A protein surface that mixes aromatic rings with acidic and basic side chains poses a double problem: a binder must shield the rings from water without stranding the charged groups among them. Such a site on ORF030 was the target of a 74-residue helical minibinder. All structures were computed, and the effect of each mutation was inferred from the predicted interface rather than measured.

Target sequence: MPLQLKSIDYKKLEDYIENLDDYRRELKFREYEILSNHEPINPEGGRPNIVGRPTEDQVIKLNRDHLYRRLYDVVKGTEEYLSQCDEFALELFRLKYWDKPADCNTWDNIAERYHYSKTSILRWRNAQLDKLAKKIGYL

Starting binder: SKEEERIKKKLIKKLIKTHKQTLKQLIKTGASGDAIKIARLNILFPQEHAPLMTVDDLKDQVRAAQKILKKALQ

Predicted structure:
Amino acid sequence: MPLQLKSIDYKKLEDYIENLDDYRRELKFREYEILSNHEPINPEGGRPNIVGRPTEDQVIKLNRDHLYRRLYDVVKGTEEYLSQCDEFALELFRLKYWDKPADCNTWDNIAERYHYSKTSILRWRNAQLDKLAKKIGYL
Amino acid sequence: SKEEERIKKKLIKKLIKTHKQTLKQLIKTGASGDAIKIARLNILFPQEHAPLMTVDDLKDQVRAAQKILKKALQ
């Protein structure tokens, strides 16, 4: 039996969808911190180069960092989840989390537009967030 | 229950059929792109997500879908 997600967990999962770009930036920044801060200064005057693909040693270094690993799972799991979403899910996410048009940016507005009760839409939302949680390994 | 699931399956099929009829009519009459998009999305929703709804919710959805179709046929 899978663990039950609580209200605060669903709020965090929504944050991953809504602010995925922020998490992408944090992942890149953490990568930079690890590779720049942990590489010794080259006596020949070289400096760390983080452009392009990480080397095998750099990948090992990144995977040892717990924050980097967590950000990676959040970003890649969310990207994979979104890549598997149907057109309906992506449109509702666009309305609620990304574009947020003034006339249709709450679950009440969205439910009215598609002629569903708010309860049905929220139940659908939580089912989507359960799928996301599995992709991320949230619990 | 087994009987409740049978009722749900019938309601889901009716819901999808009704929305498909609406989509066909909207295309035929040259409705706006937004109206056609909503009709297409209403076909997709029951296929994946309606099992999360109660029998009463599904009955309300079929009634709403039939009302939408009636307007589209006018």
């Amino acid at each position: 039996m899978p663990l039950q997600l609580k209200s605060i967990d669903y709020k965090k999962l929504e944050d991953y969808i809504e602010n995925l770009d922020d998490y992408r930036r944090e992942l890149k920044f953490r990568e930079y911190e690890i590779l720049s801060n942990h590489e010794p200064i080259n006596p020949e005057g070289g400096r760390p180069n983080i452009v392009g693909r990480p080397t095998e040693d750099q990948v090992i270094k990144l995977n040892r960092d717990h924050l980097y690993r967590r950000l990676y799972d959040v970003v890649k799991g969310t990207e994979e989840y979104l890549s598997q979403c149907d057109e309906f899910a992506l449109e509702l996410f666009r309305l609620k989390y990304w574009d947020k048009p003034a006339d249709c940016n709450t679950w009440d507005n969205i439910a009215e537009r598609y002629h569903y009760s708010k309860t049905s839409i929220l139940r659908w939302r939580n089912a989507q967030l359960d799928k996301l949680a599995k992709k991320i390994g949230y619990l | 229950s087994k009987e409740e699931e049978r009722i749900k399956k019938k309601l889901i099929k009716k819901l999808i059929k009704t929305h498909k009829q609406t989509l066909k009519q909207l295309i035929k009459t040259g409705a706006s792109g937004d109206a056609i998009k909503i009709a297409r999305l209403n076909i997709l929703f029951p296929q994946e997500h309606a099992p999360l709804m109660t029998v009463d919710d599904l009955k309300d959805q079929v009634r709403a879908a039939q009302k939408i179709l009636k307007k589209a046929l006018q």

Each candidate was made by mutating the best binder so far, called the template. The starting binder, which could not be placed reliably on the target, was the first template.

The first candidate, p.Leu41Val with p.Leu52Lys, was classified by prediction as affinity-reducing. Both mutations lay in the binder's second helix, one shortening a hydrophobic side chain and the other introducing a charge. Neither candidate nor template had a dependable binding mode, so contacts could not explain the difference.

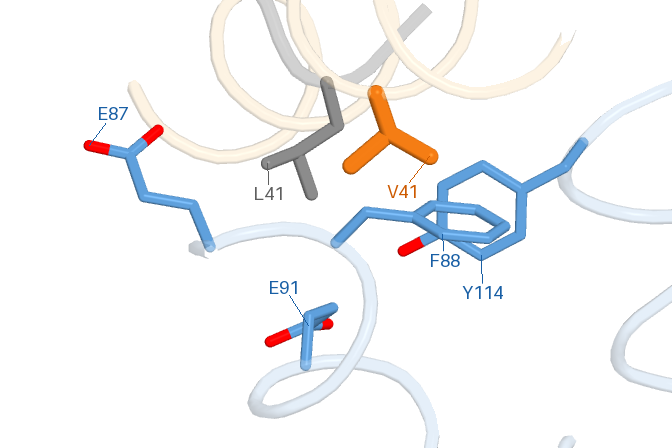
The p.Leu41Val site, with the old side chain in gray, the new one in orange and target residues Glu87, Phe88, Glu91 and Tyr114 in blue. Here and below, any dashes link polar atoms that lie close in one sampled model; the text follows the consensus of the predictions, so the two can differ.

With p.Asn42Glu, p.His49Tyr and p.Asp57Ser, the predicted interaction with the target suffered. The second helix gained an acid and a larger ring, while the third lost an acid. The binder's placement remained uncertain, leaving no structural explanation.

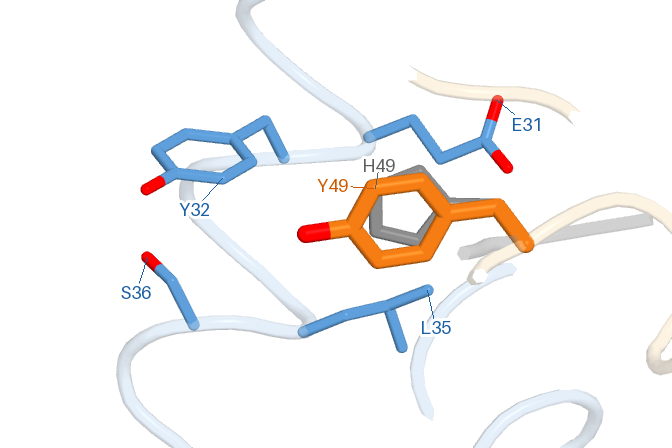
The p.His49Tyr site, with the old binder laid onto the new pose beside target Glu31, Tyr32, Leu35 and Ser36.

The pair p.Leu44Ile and p.Met53Leu was a predicted gain for binding, and the complex now had a defined geometry. Binder Ile44, in the second helix, rested against target Glu87 and Phe88, whereas Leu53, in the following loop, only grazed target Arg123. A branched hydrocarbon plausibly suited the phenyl ring, although the two contributions could not be separated. This candidate became the template.

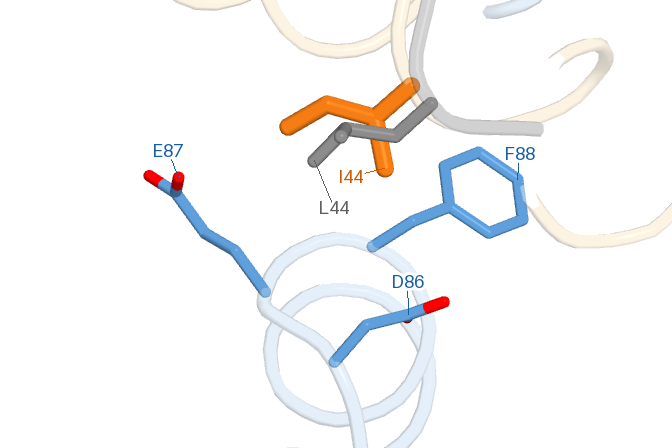
The p.Leu44Ile mutation beside target Asp86, Glu87 and Phe88.

Combining p.Lys37Arg with p.Ile38Leu hurt predicted binding. In the second helix, binder Arg37 kept the lysine's salt bridge to target Glu91 but lost its packing there, and its positive charge now lay near target Arg113 as well as Arg94. Binder Leu38 contacted target Tyr114 but, unlike isoleucine, not Arg113. The backbone hydrogen bond from binder Leu52 to target Arg123 also disappeared. Added repulsion and looser packing may both have contributed.

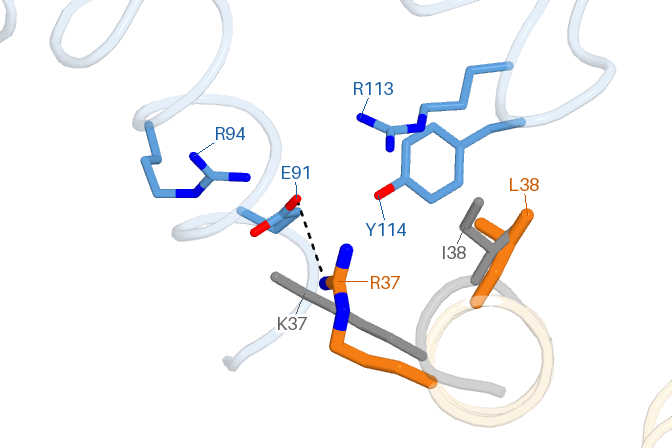
The p.Lys37Arg and p.Ile38Leu mutations with target Glu91, Arg94, Arg113 and Tyr114.

The candidate carrying p.Arg40Gln and p.Leu41Phe was predicted to be strongly affinity-reducing. In the template, Arg40 formed a salt bridge with target Glu87, and Leu41 nestled among target Glu87, Phe88, Glu91 and Tyr114. The candidate had no reliable placement, perhaps because glutamine lacked the charge, phenylalanine crowded the space, or both.

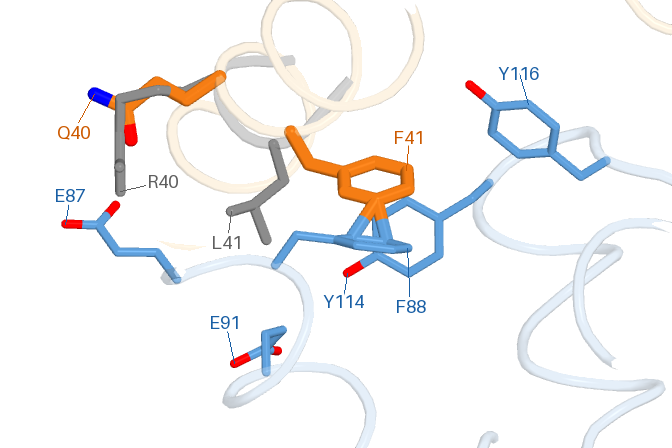
The p.Leu41Phe and p.Arg40Gln mutations with target Glu87, Phe88, Glu91, Tyr114 and Tyr116.

With p.Phe45Met and p.Glu48Asn, both in the second helix, the modelled interaction benefited. Binder Glu48 had pressed its negative charge against target Asp86; asparagine instead formed a hydrogen bond to that acid. Binder Met45 kept the phenylalanine's contacts with target Phe88 and Tyr116, though not Trp124, and binder Ile38 left target Arg113. Relief of repulsion was a likely contributor, but neither mutation was tested alone. Both were carried forward.

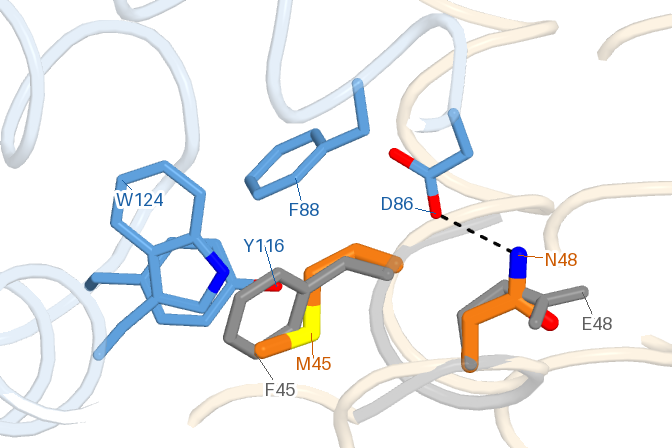
The p.Phe45Met and p.Glu48Asn mutations with target Asp86, Phe88, Tyr116 and Trp124.

Together, p.Leu52Arg and p.Asp57Ile were a large loss for predicted binding, and the complex became ill-defined. Binder Leu52 had lain against target Trp124 and Ala127, its backbone bonded to target Arg123. Binder Asp57, in the third helix, had made a hydrogen bond to target Ser120 and a salt bridge to the same arginine. Adding a cation while removing an anion was probably a poor match for this basic patch.

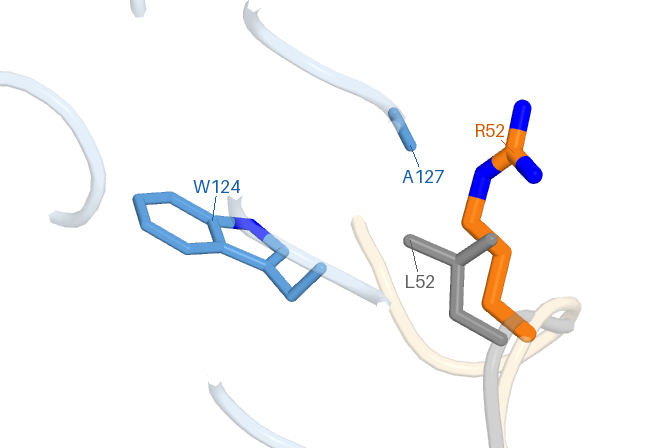
The p.Leu52Arg mutation beside target Trp124 and Ala127.

The combination of p.Leu41Met, p.Asn42Met and p.Asp57Arg greatly hurt computed binding. Binder Met42 packed against target Tyr114 and His115, where asparagine had only brushed the tyrosine, and binder Ile38 regained target Arg113. However, binder Met41 lost contact with target Glu91, and Arg57 merely skimmed target Ser117 and Ser120, forfeiting the aspartate's hydrogen bond and salt bridge. Binder Leu52 also lost its backbone bond to target Arg123. These losses apparently outweighed the added packing.

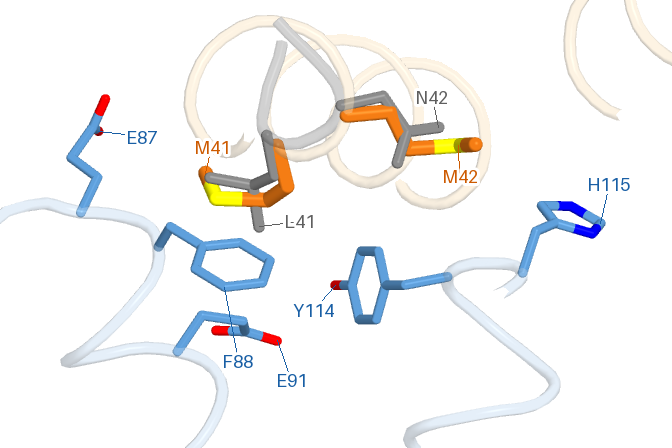
The p.Leu41Met and p.Asn42Met mutations with target Glu87, Phe88, Glu91, Tyr114 and His115.

The candidate with p.Lys9Arg, p.Asn42Ile and p.Leu52Val was classified by prediction as strongly affinity-enhancing. Binder Ile42 turned a glancing contact into packing against target Tyr114 and His115, with a backbone hydrogen bond to Tyr116. Binder Val52 kept the backbone bond to target Arg123 and the contact with Trp124, and packed against that arginine instead of Ala127. Position 9, in the first helix, made no lasting contact with either side chain. Elsewhere, binder Ile38 regained target Arg113, binder Leu41 left target Phe88, and binder Gln61 lost a hydrogen bond to the backbone of target His115. Better coverage of the rings may have underlain the gain, and all three mutations entered the template.

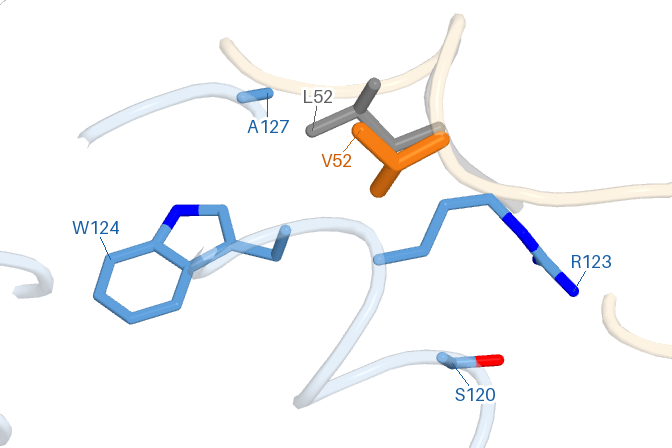
The p.Leu52Val mutation with target Ser120, Arg123, Trp124 and Ala127.

For the p.Met45Phe and p.Ala64Leu variant, the predicted interaction suffered. Binder Met45 by now reached target Phe88, Tyr116 and Trp124, and phenylalanine met the same rings. In the third helix, binder Leu64 reached target His115, as alanine had not, and binder Leu53 gained target Ser120. Yet binder Val52 lost its backbone bond to target Arg123, suggesting that the added bulk had shifted the fit.

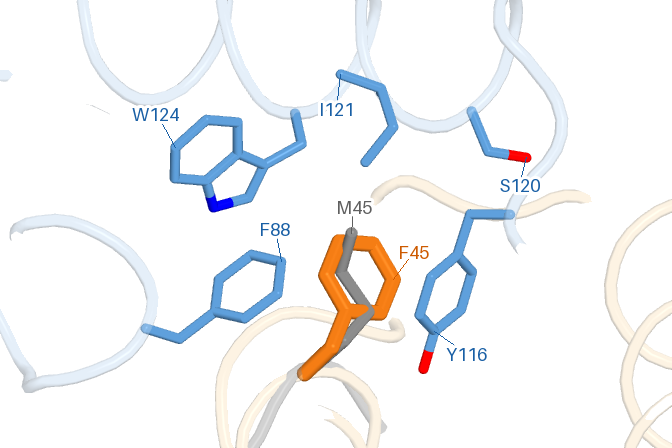
The p.Met45Phe mutation with target Phe88, Tyr116, Ser120, Ile121 and Trp124.

The set p.Ile42Asn, p.Met45Phe and p.Ile68Val was a large predicted loss for binding. Binder Asn42 made only marginal contact with target Tyr114, His115 and Tyr116, and the backbone hydrogen bond vanished. Binder Phe45 retained the methionine's aromatic partners, Val68 in the third helix still met target His115, and binder Leu41 regained target Phe88. The clearest damage was thus at position 42, although the other mutations could have contributed.

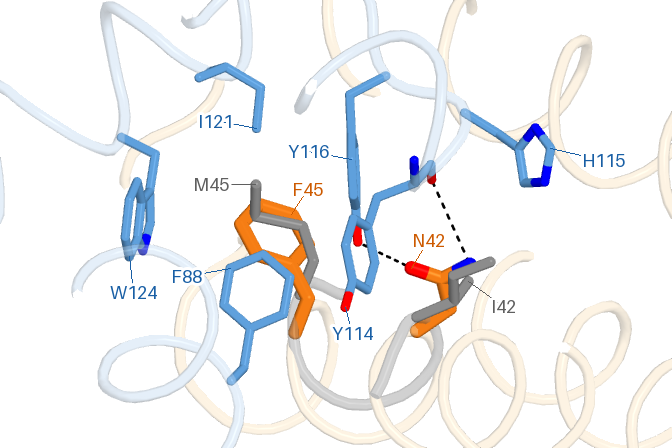
The p.Met45Phe and p.Ile42Asn mutations with target Phe88, Tyr114, His115, Tyr116, Ile121 and Trp124.

Introducing p.Thr54Ile and p.Gln61Ala helped predicted binding. Their own contacts did not explain this: loop residue 54 still only grazed target Arg123, and residue 61, in the third helix, still lay against target Tyr116. Nearby, however, binder Met45 reached target Ser120, binder Leu53 reached target Tyr116, and binder Asp57 added a hydrogen bond to target Ser117. The smaller alanine may have let this region settle closer. Both mutations were kept.

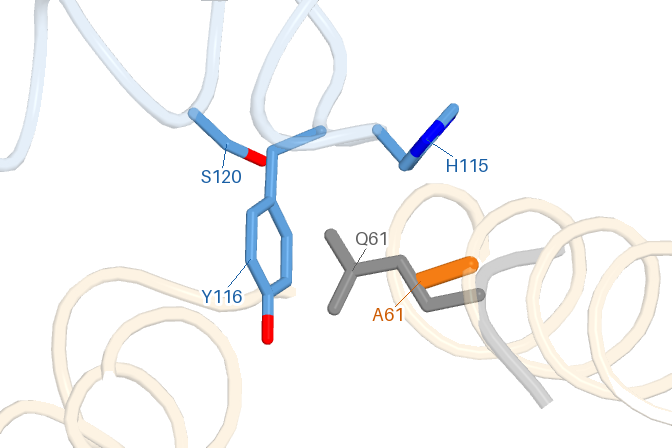
The p.Gln61Ala mutation beside target His115, Tyr116 and Ser120.

The candidate bearing p.Ile54Thr and p.Asp57Glu was computed to be affinity-reducing. Position 54 stayed peripheral. Binder Glu57 preserved the salt bridge to target Arg123 and touched Ser120, but lost the hydrogen bonds to target Ser117 and Ser120. Binder Ile42 lost its backbone bond to target Tyr116, and binder Lys37 and Met45 stopped packing against target Glu91 and Ser120, respectively. Glutamate's extra methylene seemed to make it too long for the serines.

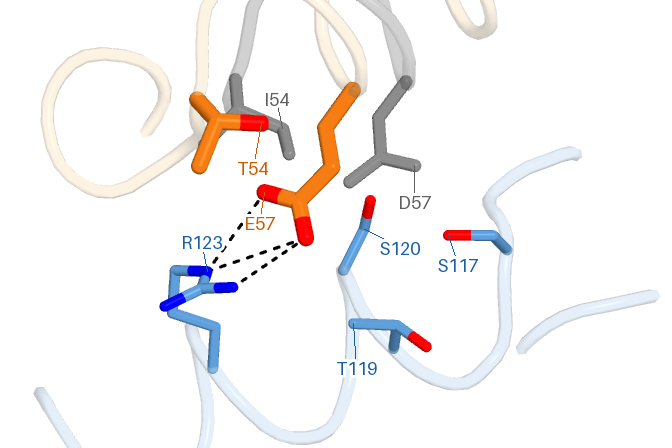
The p.Asp57Glu and p.Ile54Thr mutations with target Ser117, Thr119, Ser120 and Arg123.

With p.Ile44Gln and p.Asp57Pro, the modelled interaction suffered severely, and no dependable arrangement remained. Glutamine put a polar amide where binder Ile44 had covered target Asp86, Glu87 and Phe88. Proline could not reproduce the aspartate's bonds to target Ser117, Ser120 and Arg123, and might also have disturbed the third helix.

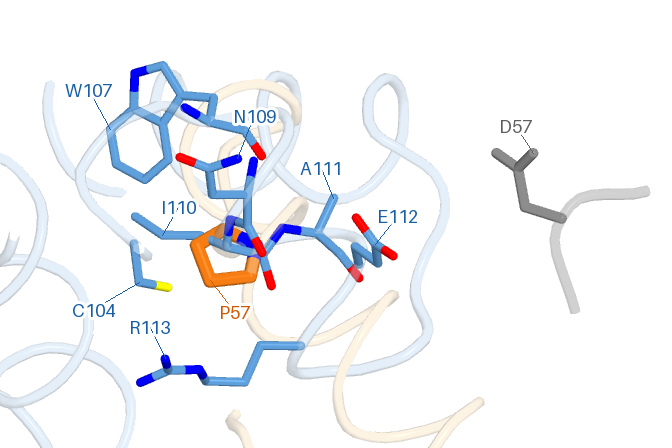
The p.Asp57Pro site, with the variant laid onto the template's pose and target residues including Cys104, Trp107, Asn109 and Arg113.

The pair p.Leu41Lys and p.Met45Ile was a large loss for predicted binding, again leaving the placement unresolved. Binder Leu41 had packed against target Glu87 and Glu91, and binder Met45 against target Phe88, Tyr116, Ser120 and Trp124. Despite the nearby acids, lysine may have been costly to bury, while isoleucine, which branches next to the backbone, may have fitted poorly among the rings.

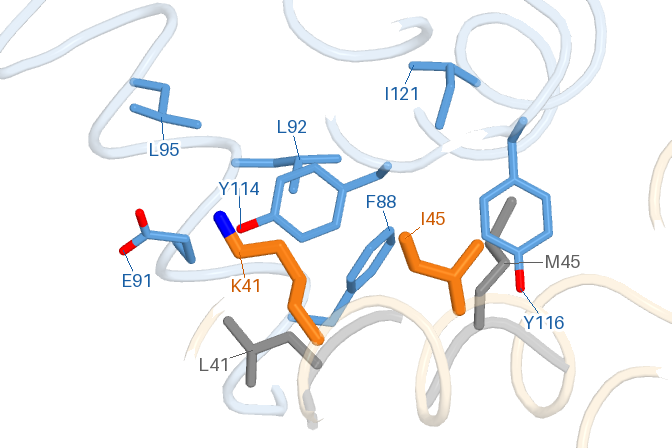
The p.Met45Ile and p.Leu41Lys sites, with the variant laid onto the template's pose and target residues including Phe88, Glu91, Tyr114 and Tyr116.

The combined p.Leu41Ile and p.Met45Leu change was about neutral for predicted binding. Binder Ile41 kept target Glu87 and exchanged Glu91 for Phe88 and Tyr114. Binder Leu45 held target Phe88, Tyr116 and Trp124 but lost Ser120, while binder Leu53 left target Tyr116. The gains and losses appeared to balance, and the template was unchanged.

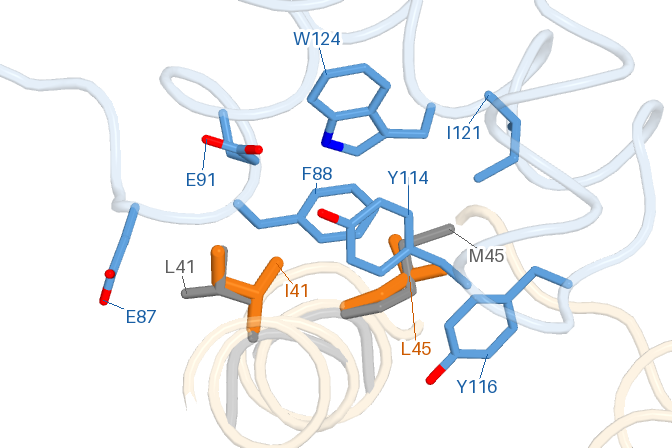
The p.Met45Leu and p.Leu41Ile mutations with target residues including Glu87, Phe88, Glu91, Tyr114, Tyr116 and Trp124.

The candidate with p.Ile42Asn, p.Gln47Lys and p.Ile54Thr was predicted to be affinity-reducing. Binder Asn42 again gave up the packing and backbone bond along target Tyr114 to Tyr116. Position 47 made no persistent contact before or after, and position 54 still only brushed target Arg123. Binder Leu41 picked up target Phe88 and Tyr114, but the contacts that had arrived with p.Thr54Ile and p.Gln61Ala were lost. Since Ala61 remained, that alanine was apparently insufficient to hold them.

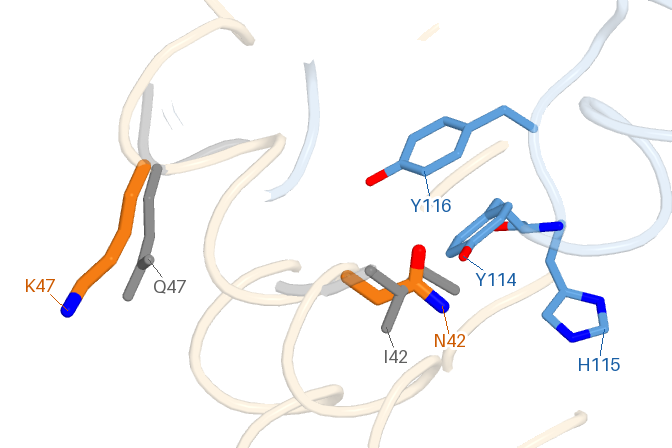
The p.Ile42Asn and p.Gln47Lys mutations with target Tyr114, His115 and Tyr116.

For the p.Arg40Asn and p.Asp57Tyr variant, the predicted interaction suffered greatly, and the binder could not be positioned with confidence. Neither neutral replacement could supply the template's salt bridges, from binder Arg40 to target Glu87 and from binder Asp57 to target Arg123. Tyrosine was probably also too bulky to take the aspartate's place beside the target's serines.

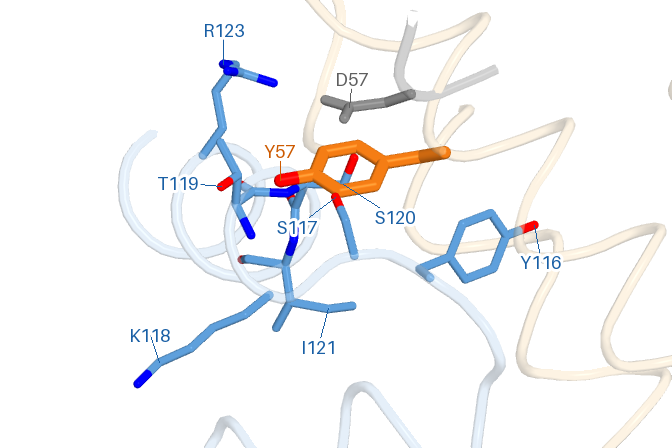
The p.Asp57Tyr site, with the variant laid onto the template's pose and target residues including Tyr116, Ser117, Ser120 and Arg123.

The best design overall was therefore the template established by p.Thr54Ile and p.Gln61Ala, which also carried p.Lys9Arg, p.Asn42Ile, p.Leu44Ile, p.Phe45Met, p.Glu48Asn, p.Leu52Val and p.Met53Leu. It had a confidently modelled interface and was predicted to bind far better than the starting binder.

Its sequence was: SKEEERIKRKLIKKLIKTHKQTLKQLIKTGASGDAIKIARLIIIMPQNHAPVLIVDDLKDAVRAAQKILKKALQ

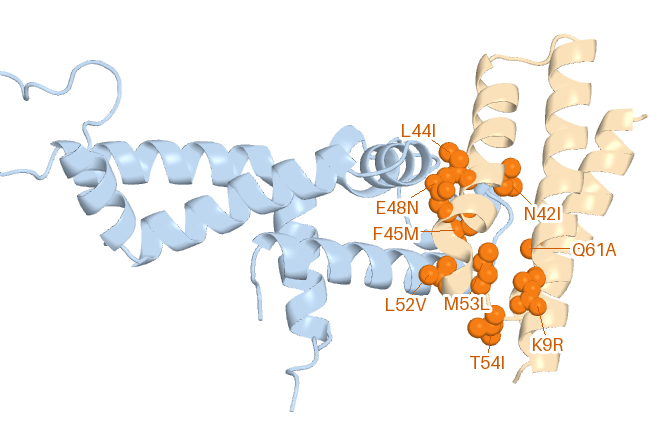
The whole complex, with the target in pale blue, the binder in pale orange and side chains that differ from the start as orange spheres.

The predictions favored a binder whose second helix laid aliphatic side chains over the target's rings: isoleucine at 42 against target Tyr114, His115 and Tyr116, isoleucine at 44 against target Phe88, methionine at 45 among target Phe88, Tyr116 and Trp124, and valine at 52 against target Arg123 and Trp124. Leucine at 41 completed this face, although isoleucine there paired with leucine at 45 served about equally. Around it they favored matched polar groups, with binder Lys37 and Arg40 opposite target Glu91 and Glu87, binder Asn48 and His49 bonded to target Asp86, and a short acid at 57 engaging target Ser117, Ser120 and Arg123.

Because mutations always came in groups, preferences at single positions remained inferences. With that caution, the predictions argued against an acid at 48, a polar residue at 42 or 44, a positive charge at 41 or 52, phenylalanine at 41 or 45, loss of the charge at 40, and every tested replacement of the binder's Asp57, even glutamate.